# A minibinder against the strands and loops of Gar1

The target was the H/ACA RNA-protein complex protein Gar1, from the Asgard group: MKKLGKVVVITNKGDLLVRTSKPIRLNSRIVNQELKTVGKAVDIIGPVSAPYIVVNTRQAEATAKKDETLYLFRSEPRQKTSRGKKAISSKKKRTKK

The starting design was a minibinder of 63 residues: GRYVIVFRRGNERAFRRGVRRARRLIRRLSGEDRRRRLEILEAVLELLEREPEVEEFYFRIDV

Structure prediction before any mutation:
Amino acid sequence: MKKLGKVVVITNKGDLLVRTSKPIRLNSRIVNQELKTVGKAVDIIGPVSAPYIVVNTRQAEATAKKDETLYLFRSEPRQKTSRGKKAISSKKKRTKK
Amino acid sequence: GRYVIVFRRGNERAFRRGVRRARRLIRRLSGEDRRRRLEILEAVLELLEREPEVEEFYFRIDV
């Protein structure tokens, strides 16, 4: 579990902006100190040297607060079984859901 | 396409022009994507006011 940074903004739709100095991969799972899922990293914005991570919270297990420190569960996504990624597939029939 | 807008301190006219362009591009998105990007834009503008050491801010829009 790697420290990501603090929540600086919560939007009306519940998206979070998290200030970080660490490189991250999009779709990384973001968790709180209790390892509850807060959301997924969906975008990187801001200065090159100090980016902000946009976290989507649609499928969160816990709600984040402003100034709360969040963590990366892993630096890379877990190996998937049969569910597949949402976006990329070489076989269009397998990723309908 | 992919667009990158740079918000930079020190030139109010250019800053306002960049904001208008960002909003225009966001309106070309649809549904949830449009609302999410708009709220993120507003959050960026707030952060620029609160973070005086940030001289520029890169904002990407894929339409």
């Amino acid at each position: 579990m790697k420290k990501l940074g603090k929540v600086v903004v919560i939007t009306n739709k519940g998206d979070l902006l998290v200030r970080t100095s660490k490189p991250i991969r999009l779709n990384s799972r973001i968790v709180n100190q209790e390892l509850k899922t807060v959301g997924k990293a969906v975008d990187i914005i801001g200065p090159v040297s100090a980016p902000y991570i946009v976290v989507n919270t649609r499928q969160a297990e816990a709600t984040a607060k402003k100034d709360e420190t969040l963590y990366l569960f892993r630096s890379e996504p877990r190996q998937k079984t049969s569910r597949g990624k949402k976006a990329i597939s070489s076989k269009k029939k397998r990723t309908k859901k | 396409g992919r667009y990158v807008i740079v918000f930079r301190r020190g030139n109010e006219r250019a800053f306002r022009r960049g904001v208008r362009r960002a909003r225009r591009l966001i309106r070309r998105l649809s549904g949830e994507d449009r609302r999410r990007r708009l709220e993120i834009l507003e959050a960026v503008l707030e952060l620029l006011e609160r973070e005086p050491e940030v001289e520029e801010f890169y904002f990407r829009i894929d339409v």

The site in question lay across several Gar1 strands and their adjoining loops. Its largely nonpolar surface came from Val8, Val9, Leu17, Ile45, Tyr52 and Val54, together with the loop residues Gly46, Pro47 and Val48. Its polar and charged groups came from Thr11, Asn12, Lys13, Asp15, Arg19, Asp43 and Asn56.

Every structure and effect we will discuss was predicted by computer, and none was measured. Each variant was built on the best design so far, the baseline, and compared with it. The first baseline, the starting design, could not be placed reliably on Gar1.

## The binder's second helix, second strand and connecting loop

The first variant changed binder isoleucine 40 to leucine, in helix 2, and phenylalanine 57 to glutamine, in strand 2. The modelled interaction got weaker. One mutation moved a side-chain branch and the other replaced an aromatic ring with an amide, but neither design had a dependable position on Gar1, so contacts offered no explanation.

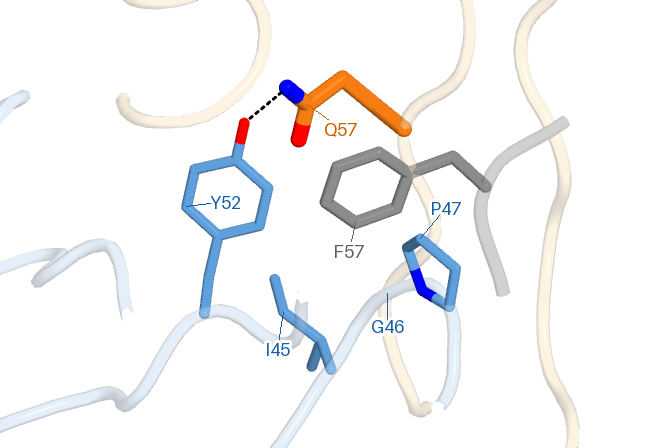
Binder phenylalanine 57 to glutamine is shown near Gar1 Ile45, Gly46, Pro47 and Tyr52, with the old side chain gray, the new one orange and target residues blue. In every panel, a dashed line is a polar contact in that particular model; the discussion ignores those that don't recur across predictions.

Next came leucine 47 to phenylalanine, in the binder's helix 2, with glutamate 53 to glutamine in the following loop. The pair was computed to be unfavorable. It added bulk and removed a charge, though with the placement still uncertain, the loss could not be traced to either.

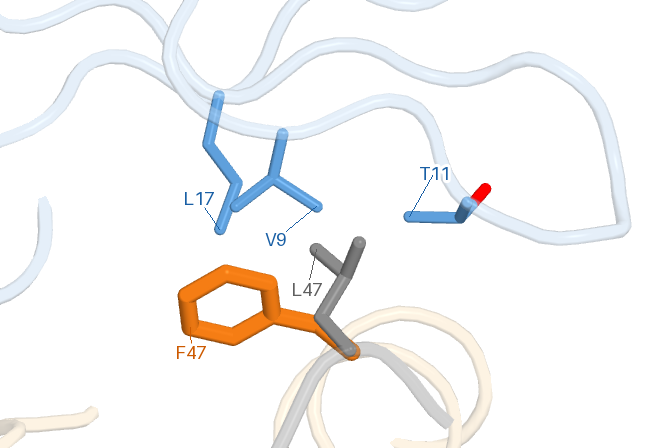
Binder leucine 47 to phenylalanine appears with Gar1 Val9, Thr11 and Leu17, the old binder superimposed on the new pose.

Another variant took binder glutamate 32 to valine, in helix 2, and phenylalanine 57 to tyrosine. The modelled interaction stayed about the same, and the baseline was kept. Val32 found no lasting partner, while Tyr57 rested against Gar1 Pro47. Aromatic rings often sit well on proline, but here that contact came with no net gain.

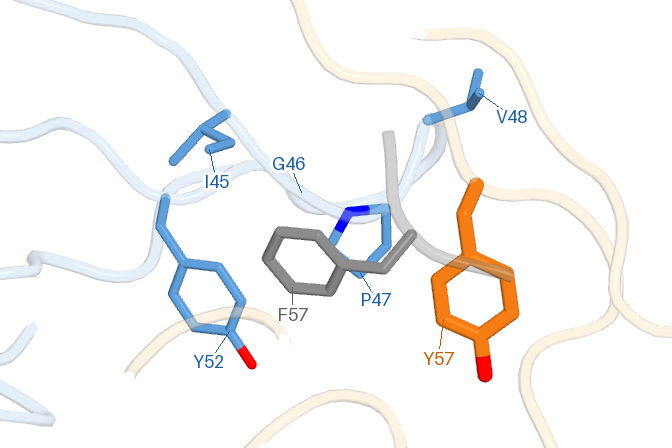
Binder phenylalanine 57 to tyrosine is shown with Gar1 Ile45, Gly46, Pro47, Val48 and Tyr52.

Binder glutamate 51 to glycine, in the loop, was paired with glutamate 56 to glycine, in strand 2. This was computed to be roughly neutral and was not adopted. Shedding negative charge and loosening the backbone left the binder's position unresolved.

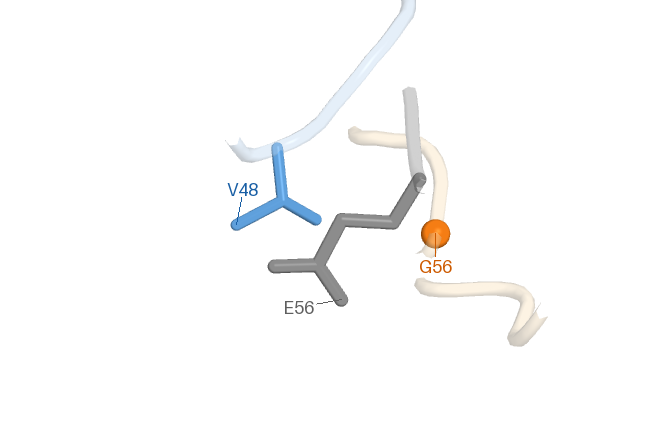
Binder glutamate 56 to glycine appears near Gar1 Val48, with the old binder overlaid on the new pose.

Then came leucine 47 to valine and glutamate 51 to tryptophan in the binder. This variant was expected to be a weaker binder. Valine generally suits a helix less well than leucine, which may have mattered, but there were no trustworthy contacts to interpret.

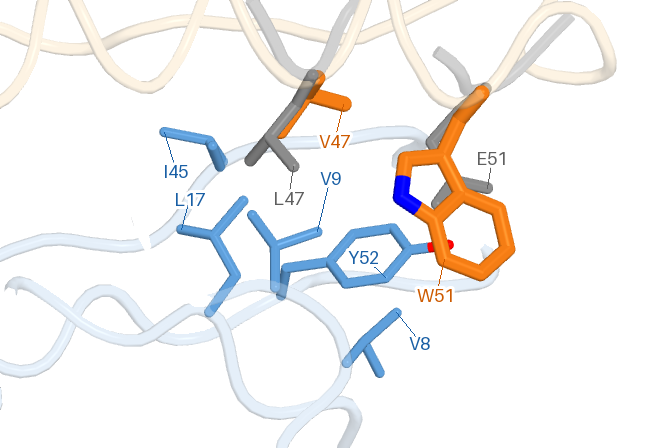
Binder leucine 47 to valine and glutamate 51 to tryptophan are shown with Gar1 Val8, Val9, Leu17, Ile45 and Tyr52, the old binder aligned to the new pose.

Within the binder's helix 2, glutamate 39 to glutamine was combined with leucine 47 to methionine. The modelled interaction weakened. An acid had become an amide and a branched chain a flexible one, yet the docking remained too uncertain to say why that hurt.

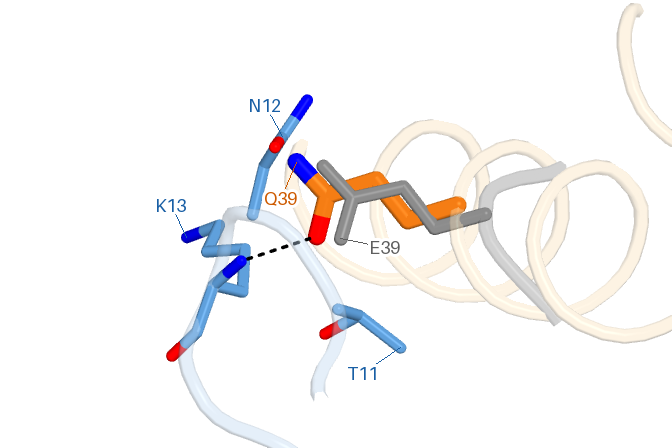
Binder glutamate 39 to glutamine is shown beside Gar1 Thr11, Asn12 and Lys13.

The next variant changed binder arginine 37 to glutamine, in helix 2, and tyrosine 58 to glutamine, in strand 2. Together they were computed to be unfavorable. A positive charge and an aromatic ring were lost at once, and no reliable contacts distinguished their effects.

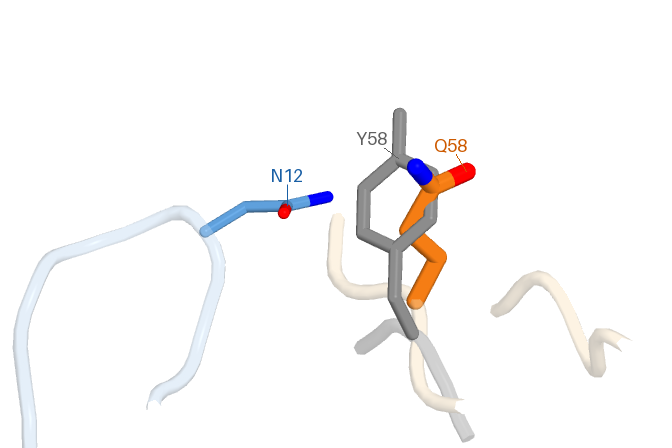
Binder tyrosine 58 to glutamine appears near Gar1 Asn12, with the old binder superimposed on the new pose.

Binder glutamate 32 to aspartate came with phenylalanine 57 to isoleucine. The modelled interaction was essentially unchanged, so the baseline stood, and the placement stayed unclear. Both mutations preserved the broad chemistry, acidic at 32 and hydrophobic at 57.

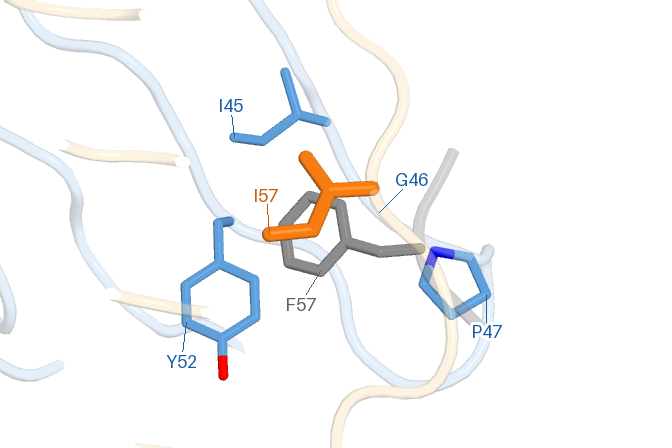
Binder phenylalanine 57 to isoleucine is shown with Gar1 Ile45, Gly46, Pro47 and Tyr52.

Binder glutamate 39 to tryptophan was then tried with phenylalanine 57 to arginine. The result was expected to be a weaker binder, again without a settled position. Notice that variants with tyrosine or isoleucine at 57 had held level, while those with glutamine or arginine fell. That suggested a preference for nonpolar bulk, although each carried a second mutation.

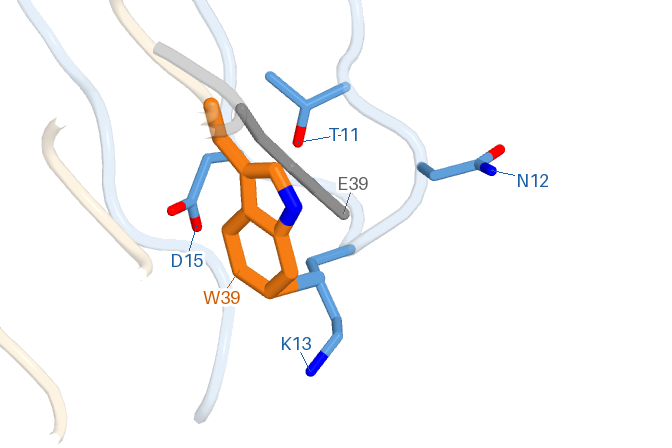
Binder glutamate 39 to tryptophan appears with Gar1 Thr11, Asn12, Lys13 and Asp15.

## Around Gar1 Ile45 and Tyr52

Still on the starting design, a variant changed asparagine 11 to serine, in a binder loop, and valine 44 to leucine, in helix 2. The modelled interaction got much stronger, and this became the baseline. The binder now had a definite position, with its Leu44 nestled against Gar1 Ile45 and Tyr52, while its Ser11 made no consistent contact. Leucine reaches farther than valine and favors helices, so it plausibly fitted this hydrophobic patch better, but the two mutations were never separated.

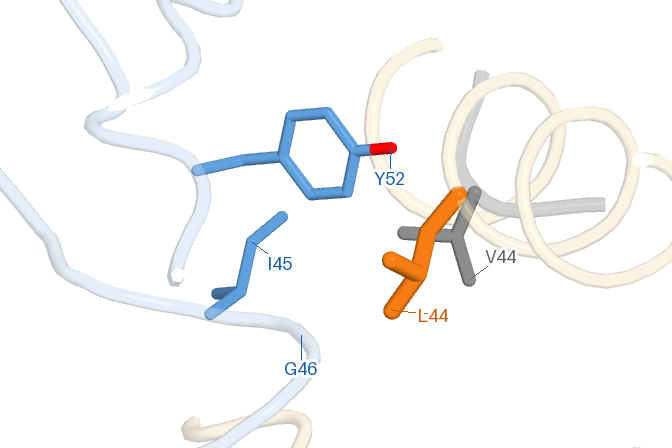
Binder valine 44 to leucine is shown with Gar1 Ile45, Gly46 and Tyr52.

The following variant changed binder glycine 1 to serine, in strand 1, and leucine 48 to methionine, in helix 2. It was computed to be strongly favorable, and both mutations were carried forward. Neither position touched Gar1 consistently, before or after, but the binder moved on the target. The gain may have come from that repositioning; direct contacts did not explain it.

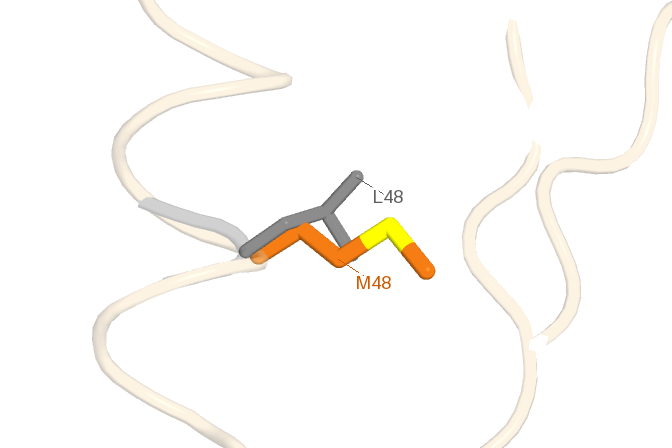
Binder leucine 48 to methionine is shown with the old binder overlaid on the new pose and no Gar1 residue near enough to draw.

Next were binder phenylalanine 15 to tyrosine, in helix 1, and isoleucine 61 to valine, in strand 2. This variant was expected to be a stronger binder and became the baseline. Neither the old nor the new side chains engaged Gar1 steadily, but the pose changed again. Binder Leu44 picked up Gar1 Gly46 and regained Tyr52, and binder Leu47 met Gar1 Val8. The mutations may therefore have acted indirectly, adjusting how helix 2 lay on the nonpolar surface.

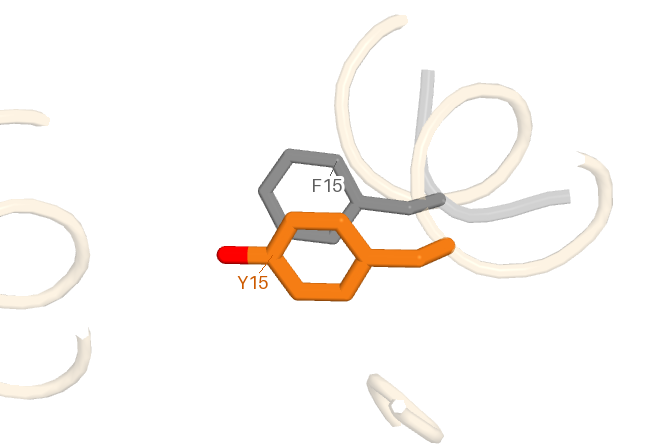
Binder phenylalanine 15 to tyrosine is shown, with no Gar1 residue close enough to include.

## Around Gar1 Lys13 and the other charged residues

In the binder's helix 2, arginine 35 to glutamate was paired with glutamate 46 to aspartate. The modelled interaction hardly changed, and neither mutation was kept. Arg35 had leaned against Gar1 Lys13; Glu35 did the same and added a salt bridge to it. Binder position 46 had no regular partner either way. An exposed ion pair often does little more than repay the cost of displacing water, which may have been the case here.

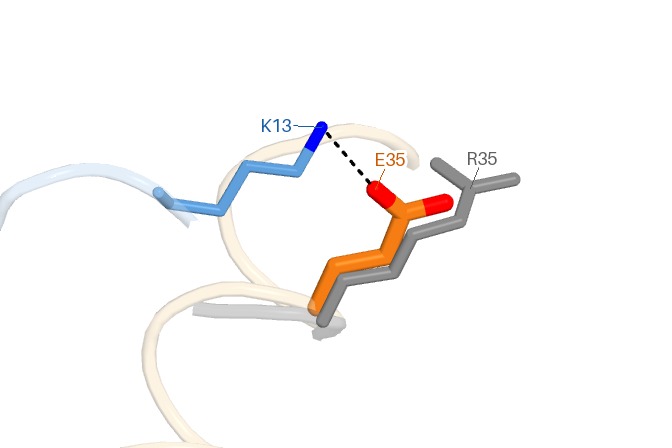
Binder arginine 35 to glutamate appears beside Gar1 Lys13.

Binder glutamate 39 to glutamine then returned, this time with glutamate 51 to leucine. The modelled interaction got much weaker. In the baseline, Glu39 lay against Gar1 Thr11, Asn12 and Lys13, hydrogen bonding to Thr11 and to the backbone of Asn12 and Lys13. Binder Glu51 formed a salt bridge with Gar1 Arg19 and a hydrogen bond with Tyr52.

After the mutations, the binder could no longer be placed reliably. Glutamine accepts hydrogen bonds less strongly than glutamate, and leucine's side chain offers neither hydrogen bonds nor charge, so either loss, or both, could have been responsible.

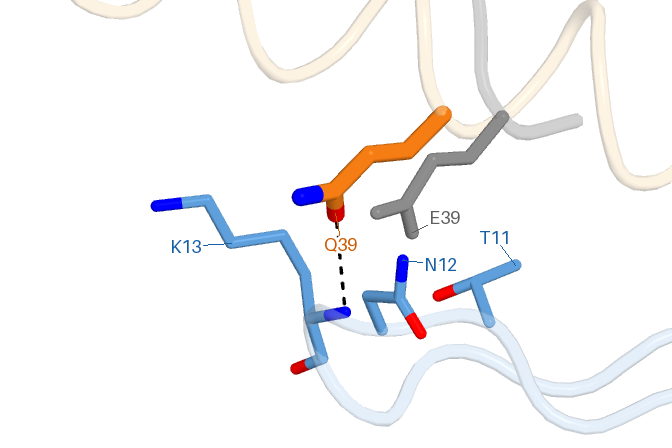
Binder glutamate 39 to glutamine is shown with Gar1 Thr11, Asn12 and Lys13.

Another variant combined binder arginine 37 to glutamine with glutamate 39 to arginine. It was computed to be strongly unfavorable. Arg37 had formed a salt bridge with Gar1 Asp43, whereas Gln37 found no stable partner. Binder Arg39 touched Gar1 Lys13 and paired with Asp15, but the glutamate's hydrogen bonds were gone, as one would expect when a donor replaces an acceptor.

The binder also shifted. Its Arg35 and Arg36 left Gar1 Lys13, and Arg36 lost its salt bridge to Gar1 Asp15. New contacts joined binder Ile40, Glu42 and Glu46 to Gar1 Asp43, Lys13 and Thr11, respectively, but apparently did not compensate.

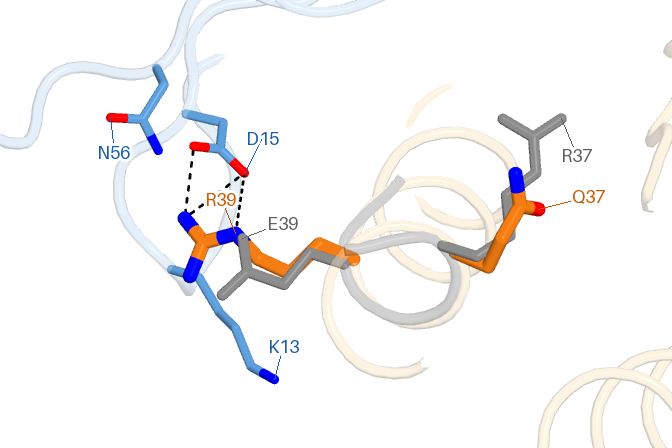
Binder glutamate 39 to arginine and arginine 37 to glutamine appear with Gar1 Lys13, Asp15 and Asn56, the old binder aligned to the new pose.

## Around Gar1 Val9 and Asp43

Binder alanine 43 to tryptophan, in helix 2, came with arginine 60 to serine, in strand 2. This variant was expected to be a much weaker binder. Ala43 had sat against Gar1 Val9, and the tryptophan additionally reached Gar1 Leu17, Ile45 and Tyr52. Binder Arg60's salt bridge with Gar1 Asp43 gave way to hydrogen bonds from the serine to that aspartate and to the backbone of Gar1 Ile44.

In the altered pose, binder Arg2 met Gar1 Leu26 and Asp43, and binder Asp33 paired with Gar1 Arg58. However, binder Leu44 lost its hold on Gar1 Ile45, Gly46 and Tyr52. The large ring may have displaced its neighbor, though the lost charge at binder position 60 could also have mattered.

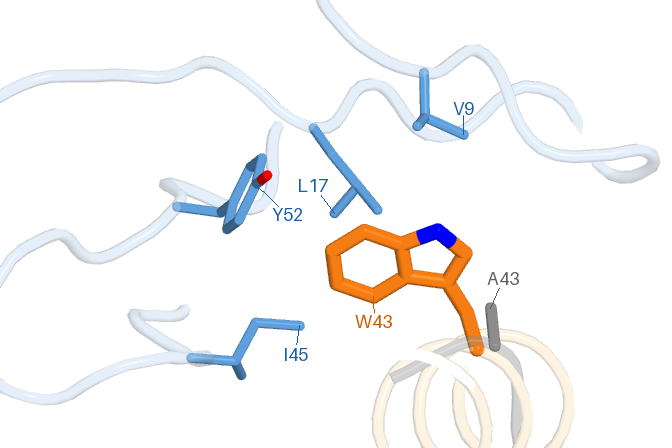
Binder alanine 43 to tryptophan is shown with Gar1 Val9, Leu17, Ile45 and Tyr52, the old binder superimposed on the new pose.

## The interface as a whole

The best design carried glycine 1 to serine, asparagine 11 to serine, phenylalanine 15 to tyrosine, valine 44 to leucine, leucine 48 to methionine and isoleucine 61 to valine. Its interface was predicted with confidence, and it was expected to be a much stronger binder than the start.

Its sequence was: SRYVIVFRRGSERAYRRGVRRARRLIRRLSGEDRRRRLEILEALLELMEREPEVEEFYFRVDV

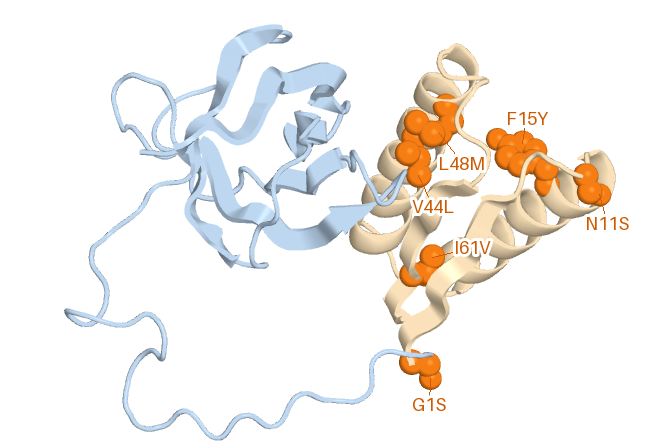
The whole final complex is shown with Gar1 pale blue, the binder pale orange and side chains that differ from the start as orange spheres.

So what did Gar1 want from a binder? The predictions favored a helix with a fitted hydrophobic face: Ile40 against Gar1 Val54, a small Ala43 against Val9, Leu44 against Ile45, Gly46 and Tyr52, Leu47 against Val8, Val9 and Tyr52, and Met48, in the final pose, against Pro47 and Tyr52. Alongside it, binder Val54, Phe57, Tyr58 and Phe59 covered Gar1 Ile45 through Val48, with a backbone hydrogen bond between Tyr58 and Gar1 Gly46.

Around that core, the predictions favored glutamate at binder position 39 for Gar1 Thr11 through Lys13, glutamate at 51 for Gar1 Arg19 and Tyr52, and arginines at 36 for Gar1 Asp15 and at 37 and 60 for Gar1 Asp43. Because mutations came in pairs, these individual roles remained inferences. The predictions argued against variants that stripped those glutamates, gave up the salt bridges to Gar1 Asp43, or crowded the binder's Leu44 with a bulky neighbor at 43.